A tryptophan on a helix of the target, a PBS lyase HEAT domain protein repeat-containing protein from Methanobacterium, offered a broad aromatic surface within a site rich in charged side chains. The binder was a 125-residue nanobody. All structures and binding outcomes were computed from models of the complex rather than measured.

Target sequence: MEMDEKDVAGLIENLNDPDWDVRNYIADILVKIGEPAINPLIKALKNDDLDIRMEAARVLGRIGNKKALTPLIGALKDEDVNFRKQAASAINKIIDKGTVPK

Starting nanobody: QVQLVESGGGLVQAGGSLRLSCAASGRTVSTYAKGWFRQAPGKEREFVAAISRSDGSTYYADSVKGRFTISRDNAKNTVYLQMNSLKPEDTAVYYCAALKLYDGGDRIIPVAKYWGQGTQVTVSS

Predicted starting complex, target first:
């Protein structure tokens, strides 16, 4: 059963919650969805809302798919220092997963 | 609507202690984490400490670990920073903040959304 693109977008739109636990719960769902969430999350790296950009980067790092590397490297040029830090952290996580033997 | 009012700053000799307080008011801060940043003359504002709203977990900058303790009193909507073993390099304006915490992997990324006016801490040698 594949997730509707609208349902994934709806989850992403709620990543701006002030509450750490709420954001983590939504992030856990997106990580469980996995591959279908990657392209929507990559798109969210350009969202006007900093909070959504921050969490999109974090979730992409958690998913660990190398498809996100080039978009995340692009995010290192963002004007917001906190988003640049989150993008760098996500890149690290993806690289770390790529060095672990299957 | 959101007010963060710091108090407790002052002049202290190296090795001394100070306790900063931050009274928070306004309905919009109830779900934000709270914390402290500081800005020394000619330097960028830097993170000092934060306390999570949901579970009370605490986070510290490396430069203050073991010397500073953040705590809260939810009944008074007040956050405290206990600063022990103060050094001249701790001299700064200390700002209370309402903030969102993001998981940055090995470290948290604190993003301040609301700021107080700041209180001066001066540590003489």
């Amino acid at each position: 059963m594949e997730m509707d693109e609208k349902d994934v977008a709806g989850l992403i739109e709620n990543l701006n919650d002030p509450d750490w636990d709420v954001r983590n719960y939504i992030a856990d769902i997106l990580v469980k969805i996995g591959e279908p969430a990657i392209n929507p999350l990559i798109k969210a790296l350009k969202n006007d809302d900093l909070d959504i950009r921050m969490e999109a980067a974090r979730v992409l790092g958690r998913i660990g798919n190398k498809k996100a590397l080039t978009p995340l490297i692009g995010a290192l040029k963002d004007e917001d220092v906190n988003f640049r830090k989150q993008a760098a952290s996500a890149i690290n996580k993806i690289i770390d997963k790529g060095t672990v033997p299957k | 609507q959101v007010q963060l009012v710091e108090s407790g700053g002052g002049l202290v000799q190296a090795g001394g202690s100070l306790r900063l307080s931050c009274a928070a008011s306004g309905r919009t801060v109830s779900t934000y984490a709270k914390g402290w940043f500081r800005q020394a003359p000619g330097k960028e504002r830097e993170f000092v400490a934060a306390i999570s709203r949901s579970d009370g977990s605490t986070y510290y900058a490396d430069s203050v670990k073991g010397r500073f303790t953040i705590s809260r009193d939810n009944a008074k909507n007040t956050v405290y920073l206990q600063m022990n073993s103060l050094k001249p390099e701790d001299t700064a304006v200390y700002y209370c903040a309402a903030l969102k915490l993001y998981d940055g992997g090995d470290r948290i990324i604190p993003v301040a959304k609301y700021w107080g006016q700041g209180t001066q801490v001066t540590v003489s040698s």

Numbering runs sequentially along each chain, not by an antibody scheme. The site comprised the target's loop from Asn16 to Asp19 and helical residues including Trp20, Arg23, Asp51, Met54, Glu55, Arg58 and a stretch from Asn82 to Ser89. The nanobody reached it mainly through CDR3. Each mutation was made in the parent sequence, the best design up to that point, and compared with it.

## Trial 1: Asp103→Glu

The binder's Asp103, in CDR3, lay against the target's Trp20 and Arg58, with a backbone hydrogen bond to Gln86. Glutamate left predicted binding about the same, and the parent sequence stayed. It formed a salt bridge with Arg58, while the backbone bond to the target's Ser89 shifted from Gly104 to Gly105. Either acid apparently suited the spot.

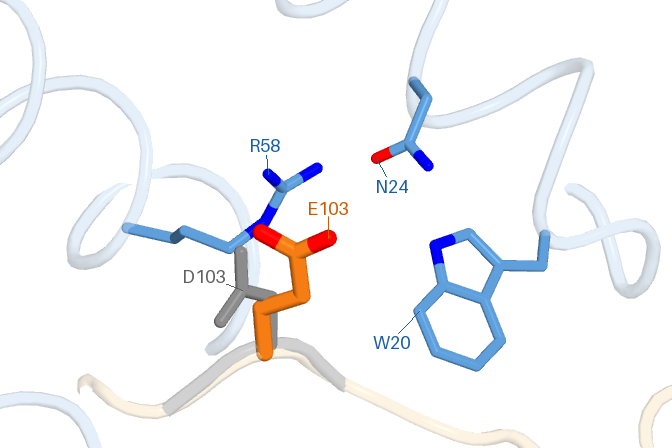
Asp103→Glu beside Trp20, Asn24 and Arg58, with the old side chain gray, the new one orange and target residues blue. In every panel, a dashed line is a polar contact in that particular model; only those that persist from model to model count as bonds in the text.

## Trial 2: Asp103→Asn

The same aspartate, next to the target's Trp20 and Arg58, became its neutral amide. The calculation strongly disfavored this, and gave no reliable pose. Since the two residues are similar in shape, the lost negative charge near Arg58 was the likely cause.

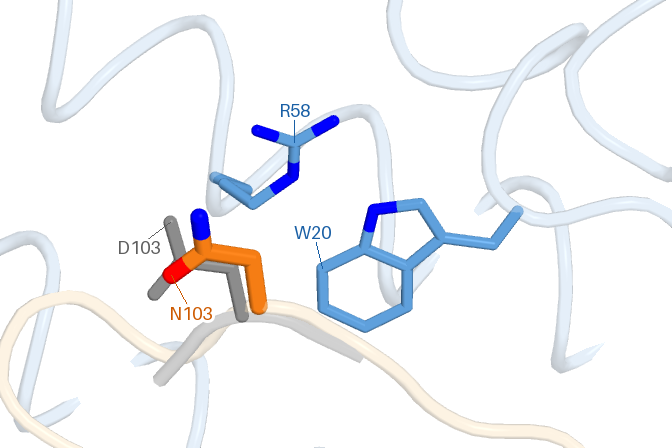
Asp103→Asn with the target's Trp20 and Arg58.

## Trial 3: Gly104→Met

Gly104 in CDR3 hydrogen-bonded through its backbone to the target's Ser89. Methionine brought a large predicted loss, and the binder could not be placed with confidence. Glycine may have allowed a close approach or a backbone turn that a long side chain prevented.

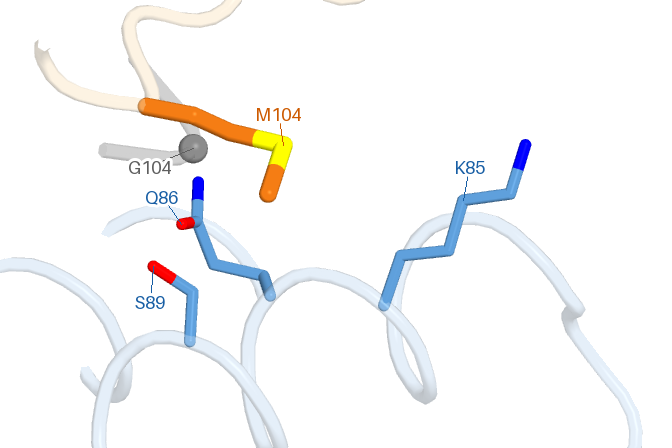
Gly104→Met with the target's Lys85, Gln86 and Ser89.

## Trial 4: Pro110→Leu

Pro110 in CDR3 only grazed the target's Asn82. The leucine variant was predicted to bind worse, with an uncertain pose. So slight a contact explained little; the proline ring may instead have restrained the loop.

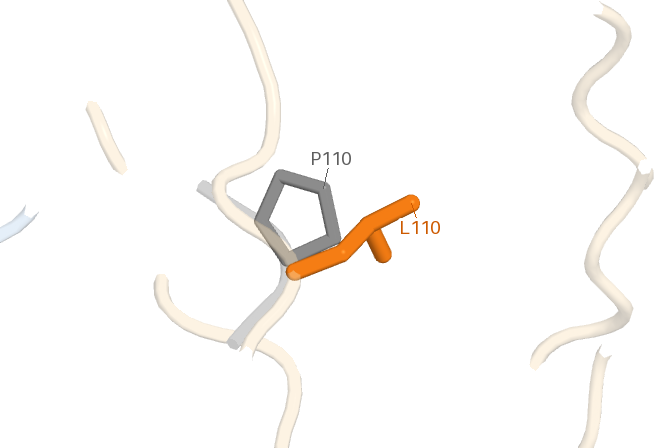
Pro110→Leu, with no target residue close enough to be drawn.

## Trial 5: Asp103→Ser

Serine, small and polar, replaced the binder's aspartate beside the target's Trp20 and Arg58. It was predicted to weaken binding, and no dependable pose emerged. Like asparagine it offered Arg58 no opposite charge, though that did not explain why its loss was milder.

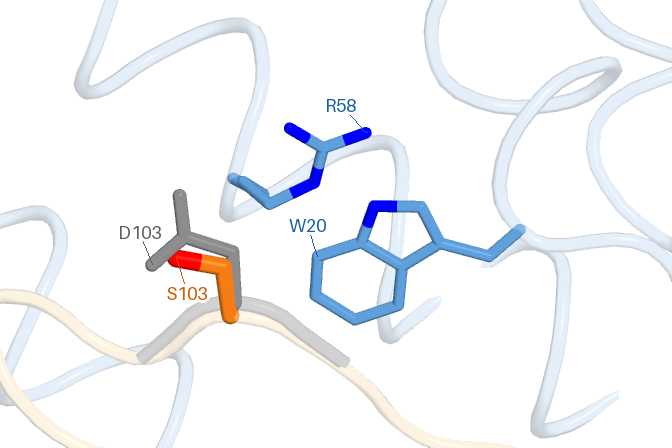
Asp103→Ser with the target's Trp20 and Arg58.

## Trial 6: Ile109→Tyr

Ile109 in CDR3 nestled among the target's Met54, Asn82, Lys85 and Gln86. Tyrosine was predicted to bind far worse and left the pose unresolved. Its rigid ring was probably too large for the space between these helical residues.

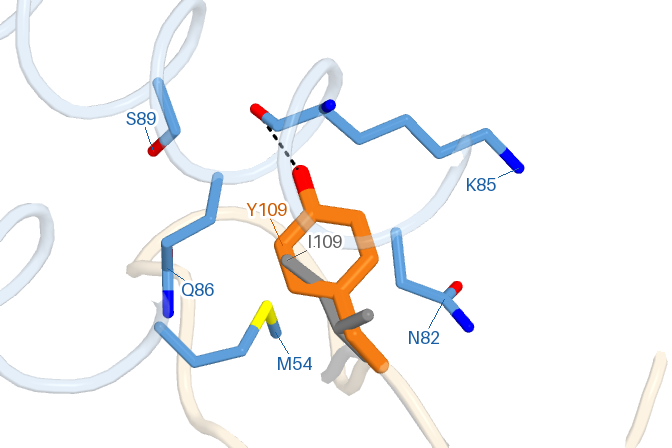
Ile109→Tyr with the target's Met54, Asn82, Lys85, Gln86 and Ser89.

## Trial 7: Leu101→His

Leu101 in CDR3 rested on the target's Trp20, and its backbone hydrogen-bonded to Arg23. Histidine produced a large predicted loss, without a trustworthy pose. A polar ring was presumably a poor substitute for leucine's hydrophobic cover over the tryptophan.

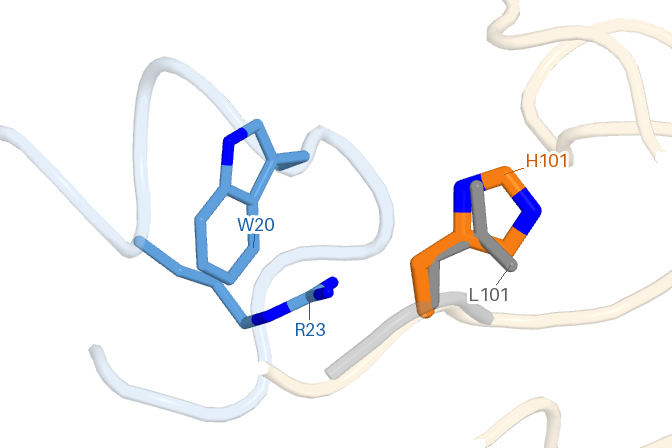
Leu101→His with the target's Trp20 and Arg23.

## Trial 8: Tyr102→Val

Tyr102 in CDR3 touched the target's Arg23, Asp51, Met54 and Glu55, and hydrogen-bonded to Asp51. Valine was heavily disfavored by the calculation, which settled on no reliable arrangement. Short and nonpolar, it probably could neither fill the space nor satisfy the nearby acids.

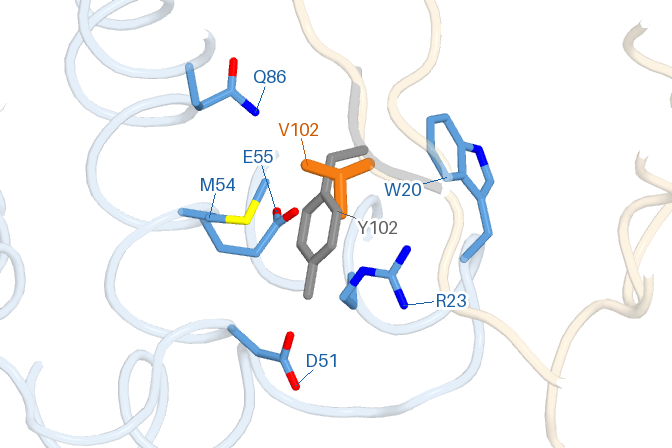
Tyr102→Val with the target's Trp20, Arg23, Asp51, Met54, Glu55 and Gln86.

## Trial 9: Tyr32→Val

Tyr32 in CDR1 leaned on Pro18 in the target's loop. With valine the nanobody was predicted to bind worse, and its placement was doubtful. Aromatic rings stack well against proline, and valine likely lacked the reach and flat face to do the same.

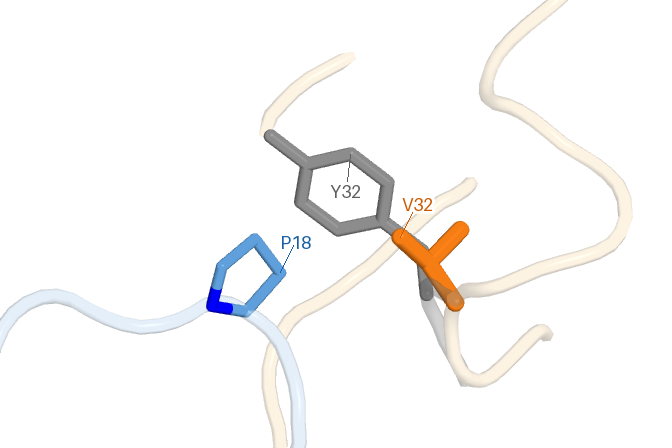
Tyr32→Val, laid onto the parent sequence's pose, with the target's Pro18.

## Trial 10: Tyr102→His

Histidine replaced the binder's tyrosine that bonded to the target's Asp51 and lay against Arg23, Met54 and Glu55. The result was a predicted gain, and this variant became the parent sequence. His102 gave up the Arg23 contact but hydrogen-bonded to both Asp51 and Glu55 while still touching Met54, which the binder's Val111 now reached too. A compact ring with two nitrogens seemed well matched to the pair of acids.

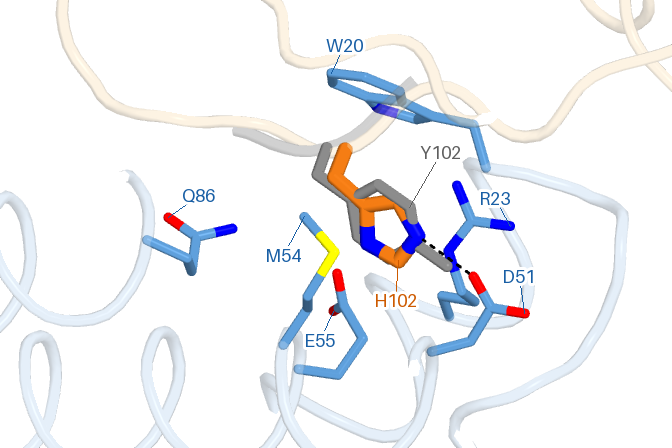
Tyr102→His with the target's Trp20, Arg23, Asp51, Met54, Glu55 and Gln86.

## Trial 11: Gly105→Lys

Gly105 in CDR3 made only marginal contact with the target's Ser89. Lysine was predicted to weaken binding greatly, and the pose became unreliable. The loop may have needed glycine's flexibility, or the added positive charge may have been unwelcome near the target's Lys93.

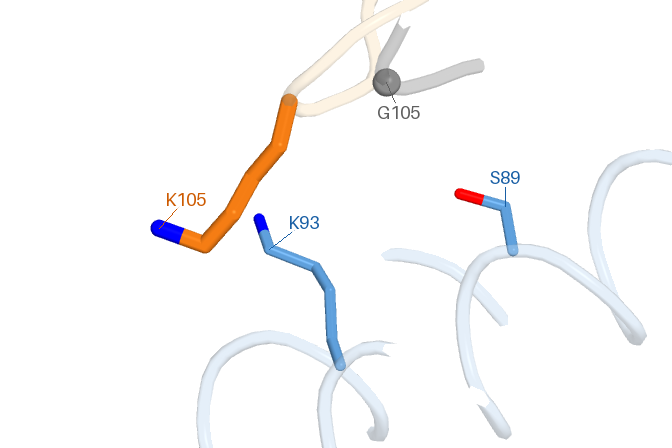
Gly105→Lys, laid onto the parent sequence's pose, with the target's Ser89 and Lys93.

## Trial 12: Lys113→His

Lys113 in CDR3 formed a salt bridge with the target's Asp51. The calculation favored histidine, which was carried forward alongside His102. A hydrogen bond to Asp51 replaced the salt bridge, an exchange that did not itself explain the gain. With the binder's Lys100 already paired to that aspartate, a second flexible cation may have added little.

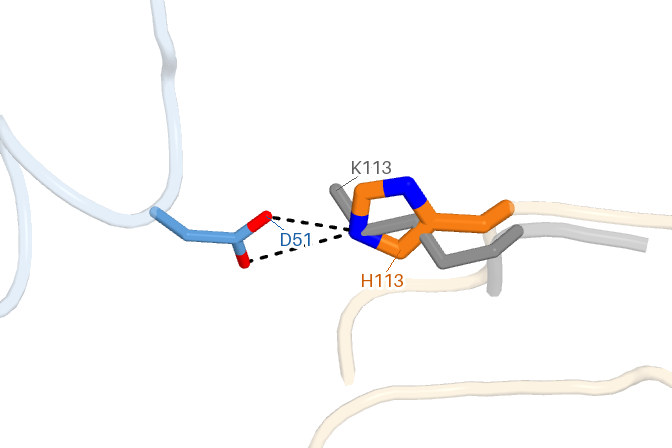
Lys113→His with the target's Asp51.

## Trial 13: Asp103→Ser

Serine was tried again, now with both histidines present, in place of the aspartate touching the target's Trp20 and Arg58. It was again a predicted loss. This time the model showed Ser103 keeping the backbone bond to Gln86 but losing both Trp20 and Arg58. A new backbone bond from the binder's Gly105 to Ser89 did not compensate, consistent with a need for an acid here.

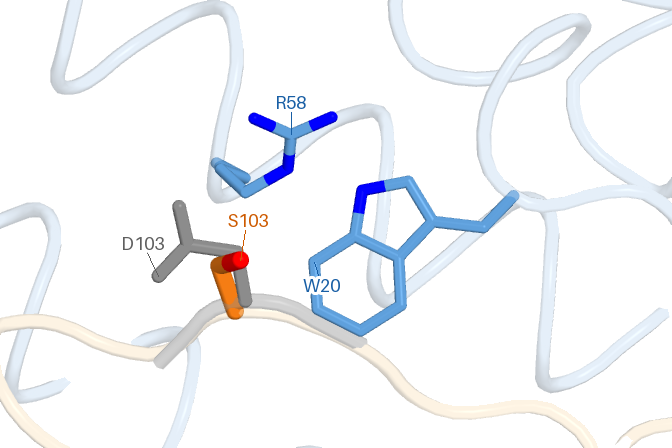
Asp103→Ser in the later parent sequence, with the target's Trp20 and Arg58.

## Trial 14: His102→Met

The binder's His102 hydrogen-bonded to the target's Asp51 and Glu55 and touched Met54. Methionine was predicted to bind much worse. It contacted all three and Arg23, but made neither hydrogen bond. Elsewhere the binder's Leu101 lost Trp20, although Asp103 gained a salt bridge with Arg58. Taken with valine, tyrosine and histidine, this suggested that the position needed a ring able to donate a hydrogen bond.

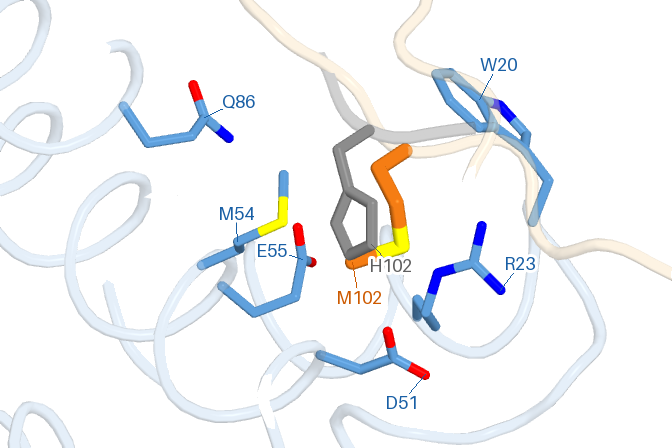
His102→Met with the target's Trp20, Arg23, Asp51, Met54, Glu55 and Gln86.

## Trial 15: Lys100→Gln

Lys100 in CDR3 lay along the target's Pro18, bonded to the backbone of Asn16 and formed a salt bridge with Asp51. Glutamine was disfavored by the calculation. It kept Pro18 and hydrogen-bonded to Arg23 and Asp51, but the salt bridge and the Asn16 bond disappeared, as did the binder's Val111 contact with Met54. Lysine's charge and length probably mattered for linking the target's loop to Asp51.

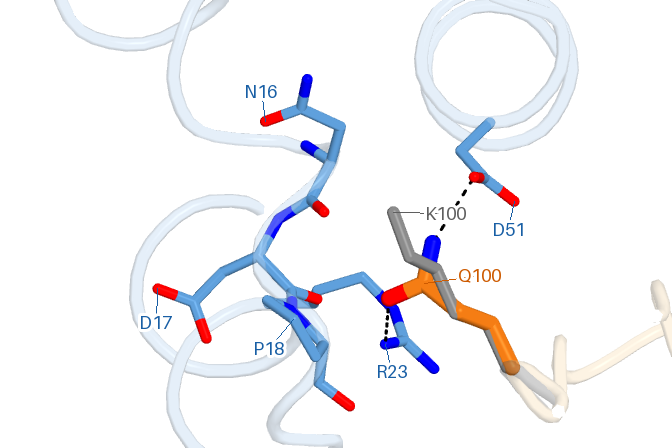
Lys100→Gln with the target's Asn16, Asp17, Pro18, Arg23 and Asp51.

## Trial 16: Ile109→Leu

In the current parent sequence, the binder's Ile109 touched the target's Met54, Asn82 and Gln86. Leucine was predicted to strengthen binding and was kept. It held those contacts and also reached Lys85, while the binder's Pro110 gained a backbone hydrogen bond to Asn82. Moving the branch away from the backbone likely improved the fit without adding tyrosine's bulk.

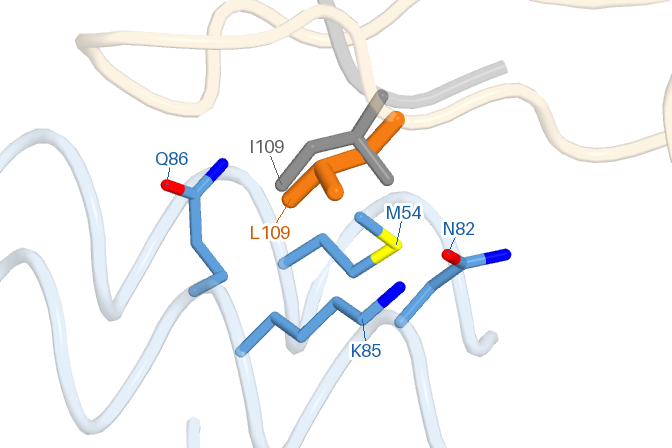
Ile109→Leu with the target's Met54, Asn82, Lys85 and Gln86.

## Trial 17: Arg53→Trp

Arg53 in CDR2 just brushed the target's Asp19. Tryptophan made no appreciable difference to predicted binding and was not adopted. It engaged Asp19 just as little, suggesting that this peripheral position contributed little with either side chain.

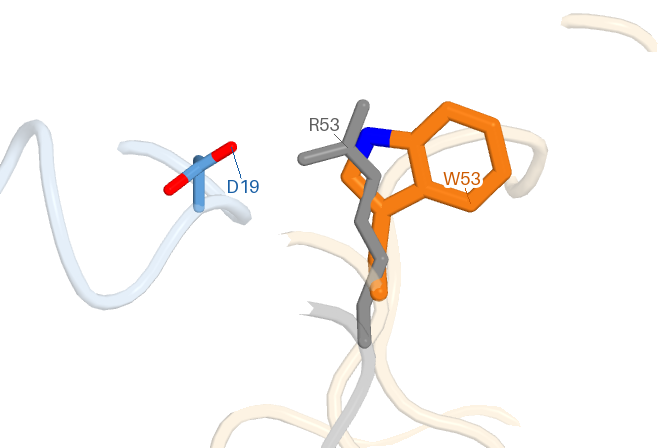
Arg53→Trp with the target's Asp19.

## Trial 18: Leu101→Thr

Threonine replaced the binder's leucine that covered the target's Trp20 and bonded through its backbone to Arg23. The predicted loss was large, and no convincing pose was found. Threonine and histidine differ in size but are both more polar than leucine, which pointed to a need for hydrophobic contact with the tryptophan.

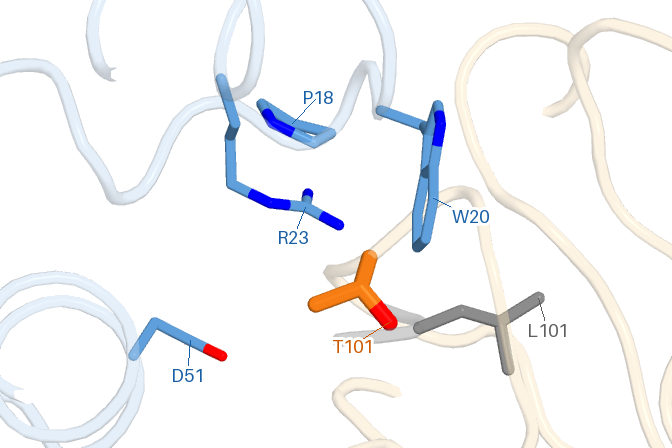
Leu101→Thr, laid onto the parent sequence's pose, with the target's Pro18, Trp20, Arg23 and Asp51.

## Trial 19: Leu109→Asn

The binder's Leu109 sat among the target's Met54, Asn82, Lys85 and Gln86. Asparagine, similar in shape but polar, was predicted to bind worse. It kept Met54 and hydrogen-bonded to Gln86, but lost Asn82 and Lys85. Elsewhere the binder's Val111 picked up Asn82, while Pro110 lost its bond to that residue and Asp103 lost Arg58. Nonpolar filling appeared to be worth more here than a hydrogen bond.

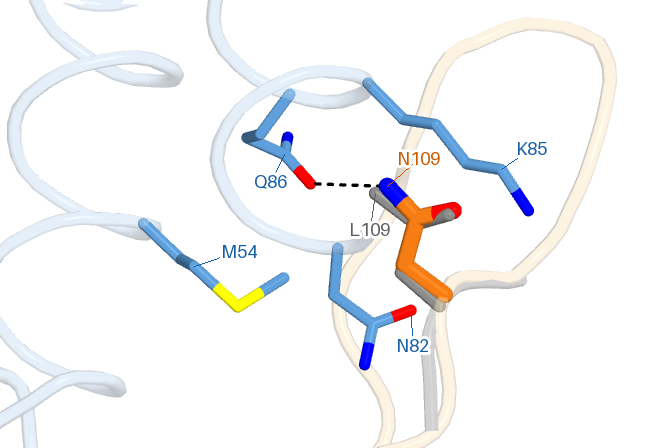
Leu109→Asn with the target's Met54, Asn82, Lys85 and Gln86.

## The resulting design

The best design came from trial 16 and carried Tyr102→His, Lys113→His and Ile109→Leu. It was predicted to bind far better than the starting nanobody, with a confidently modelled interface.

Final sequence: QVQLVESGGGLVQAGGSLRLSCAASGRTVSTYAKGWFRQAPGKEREFVAAISRSDGSTYYADSVKGRFTISRDNAKNTVYLQMNSLKPEDTAVYYCAALKLHDGGDRILPVAHYWGQGTQVTVSS

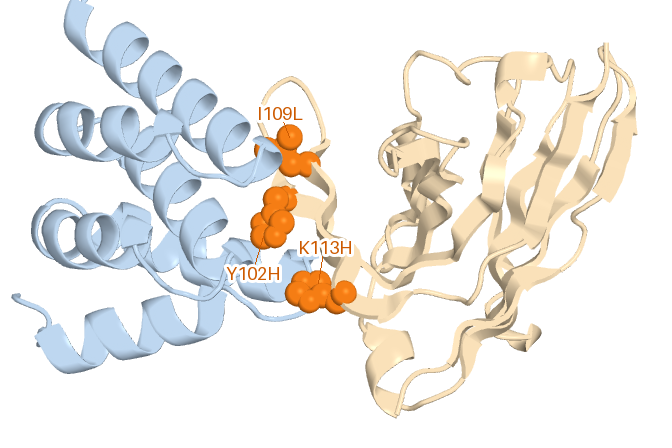
The final complex, with the target pale blue, the binder pale orange and side chains that differ from the start as orange spheres.

## What the predictions favor

CDR3 carried most of the modelled interface. Around the target's Asp51, the predictions favor lysine at binder position 100, histidine at 113, and at 102 a hydrogen-bonding ring, preferably a histidine that also reaches Glu55. They favor leucine at 101 over the target's Trp20, either acid at 103 beside Arg58, and a medium-sized aliphatic residue at 109 by Met54, with leucine best among those tried. Outside CDR3, they favor keeping Tyr32 against the target's Pro18, while position 53 accepted either residue tested.

The predictions argue against polar replacements at 101 and 109, a bulky ring at 109, nonpolar side chains at 102, and removing the charge at 100 or 103. They also favor leaving Gly104, Gly105 and Pro110 in place, probably to preserve the loop's shape, although each was tested with only one substitute.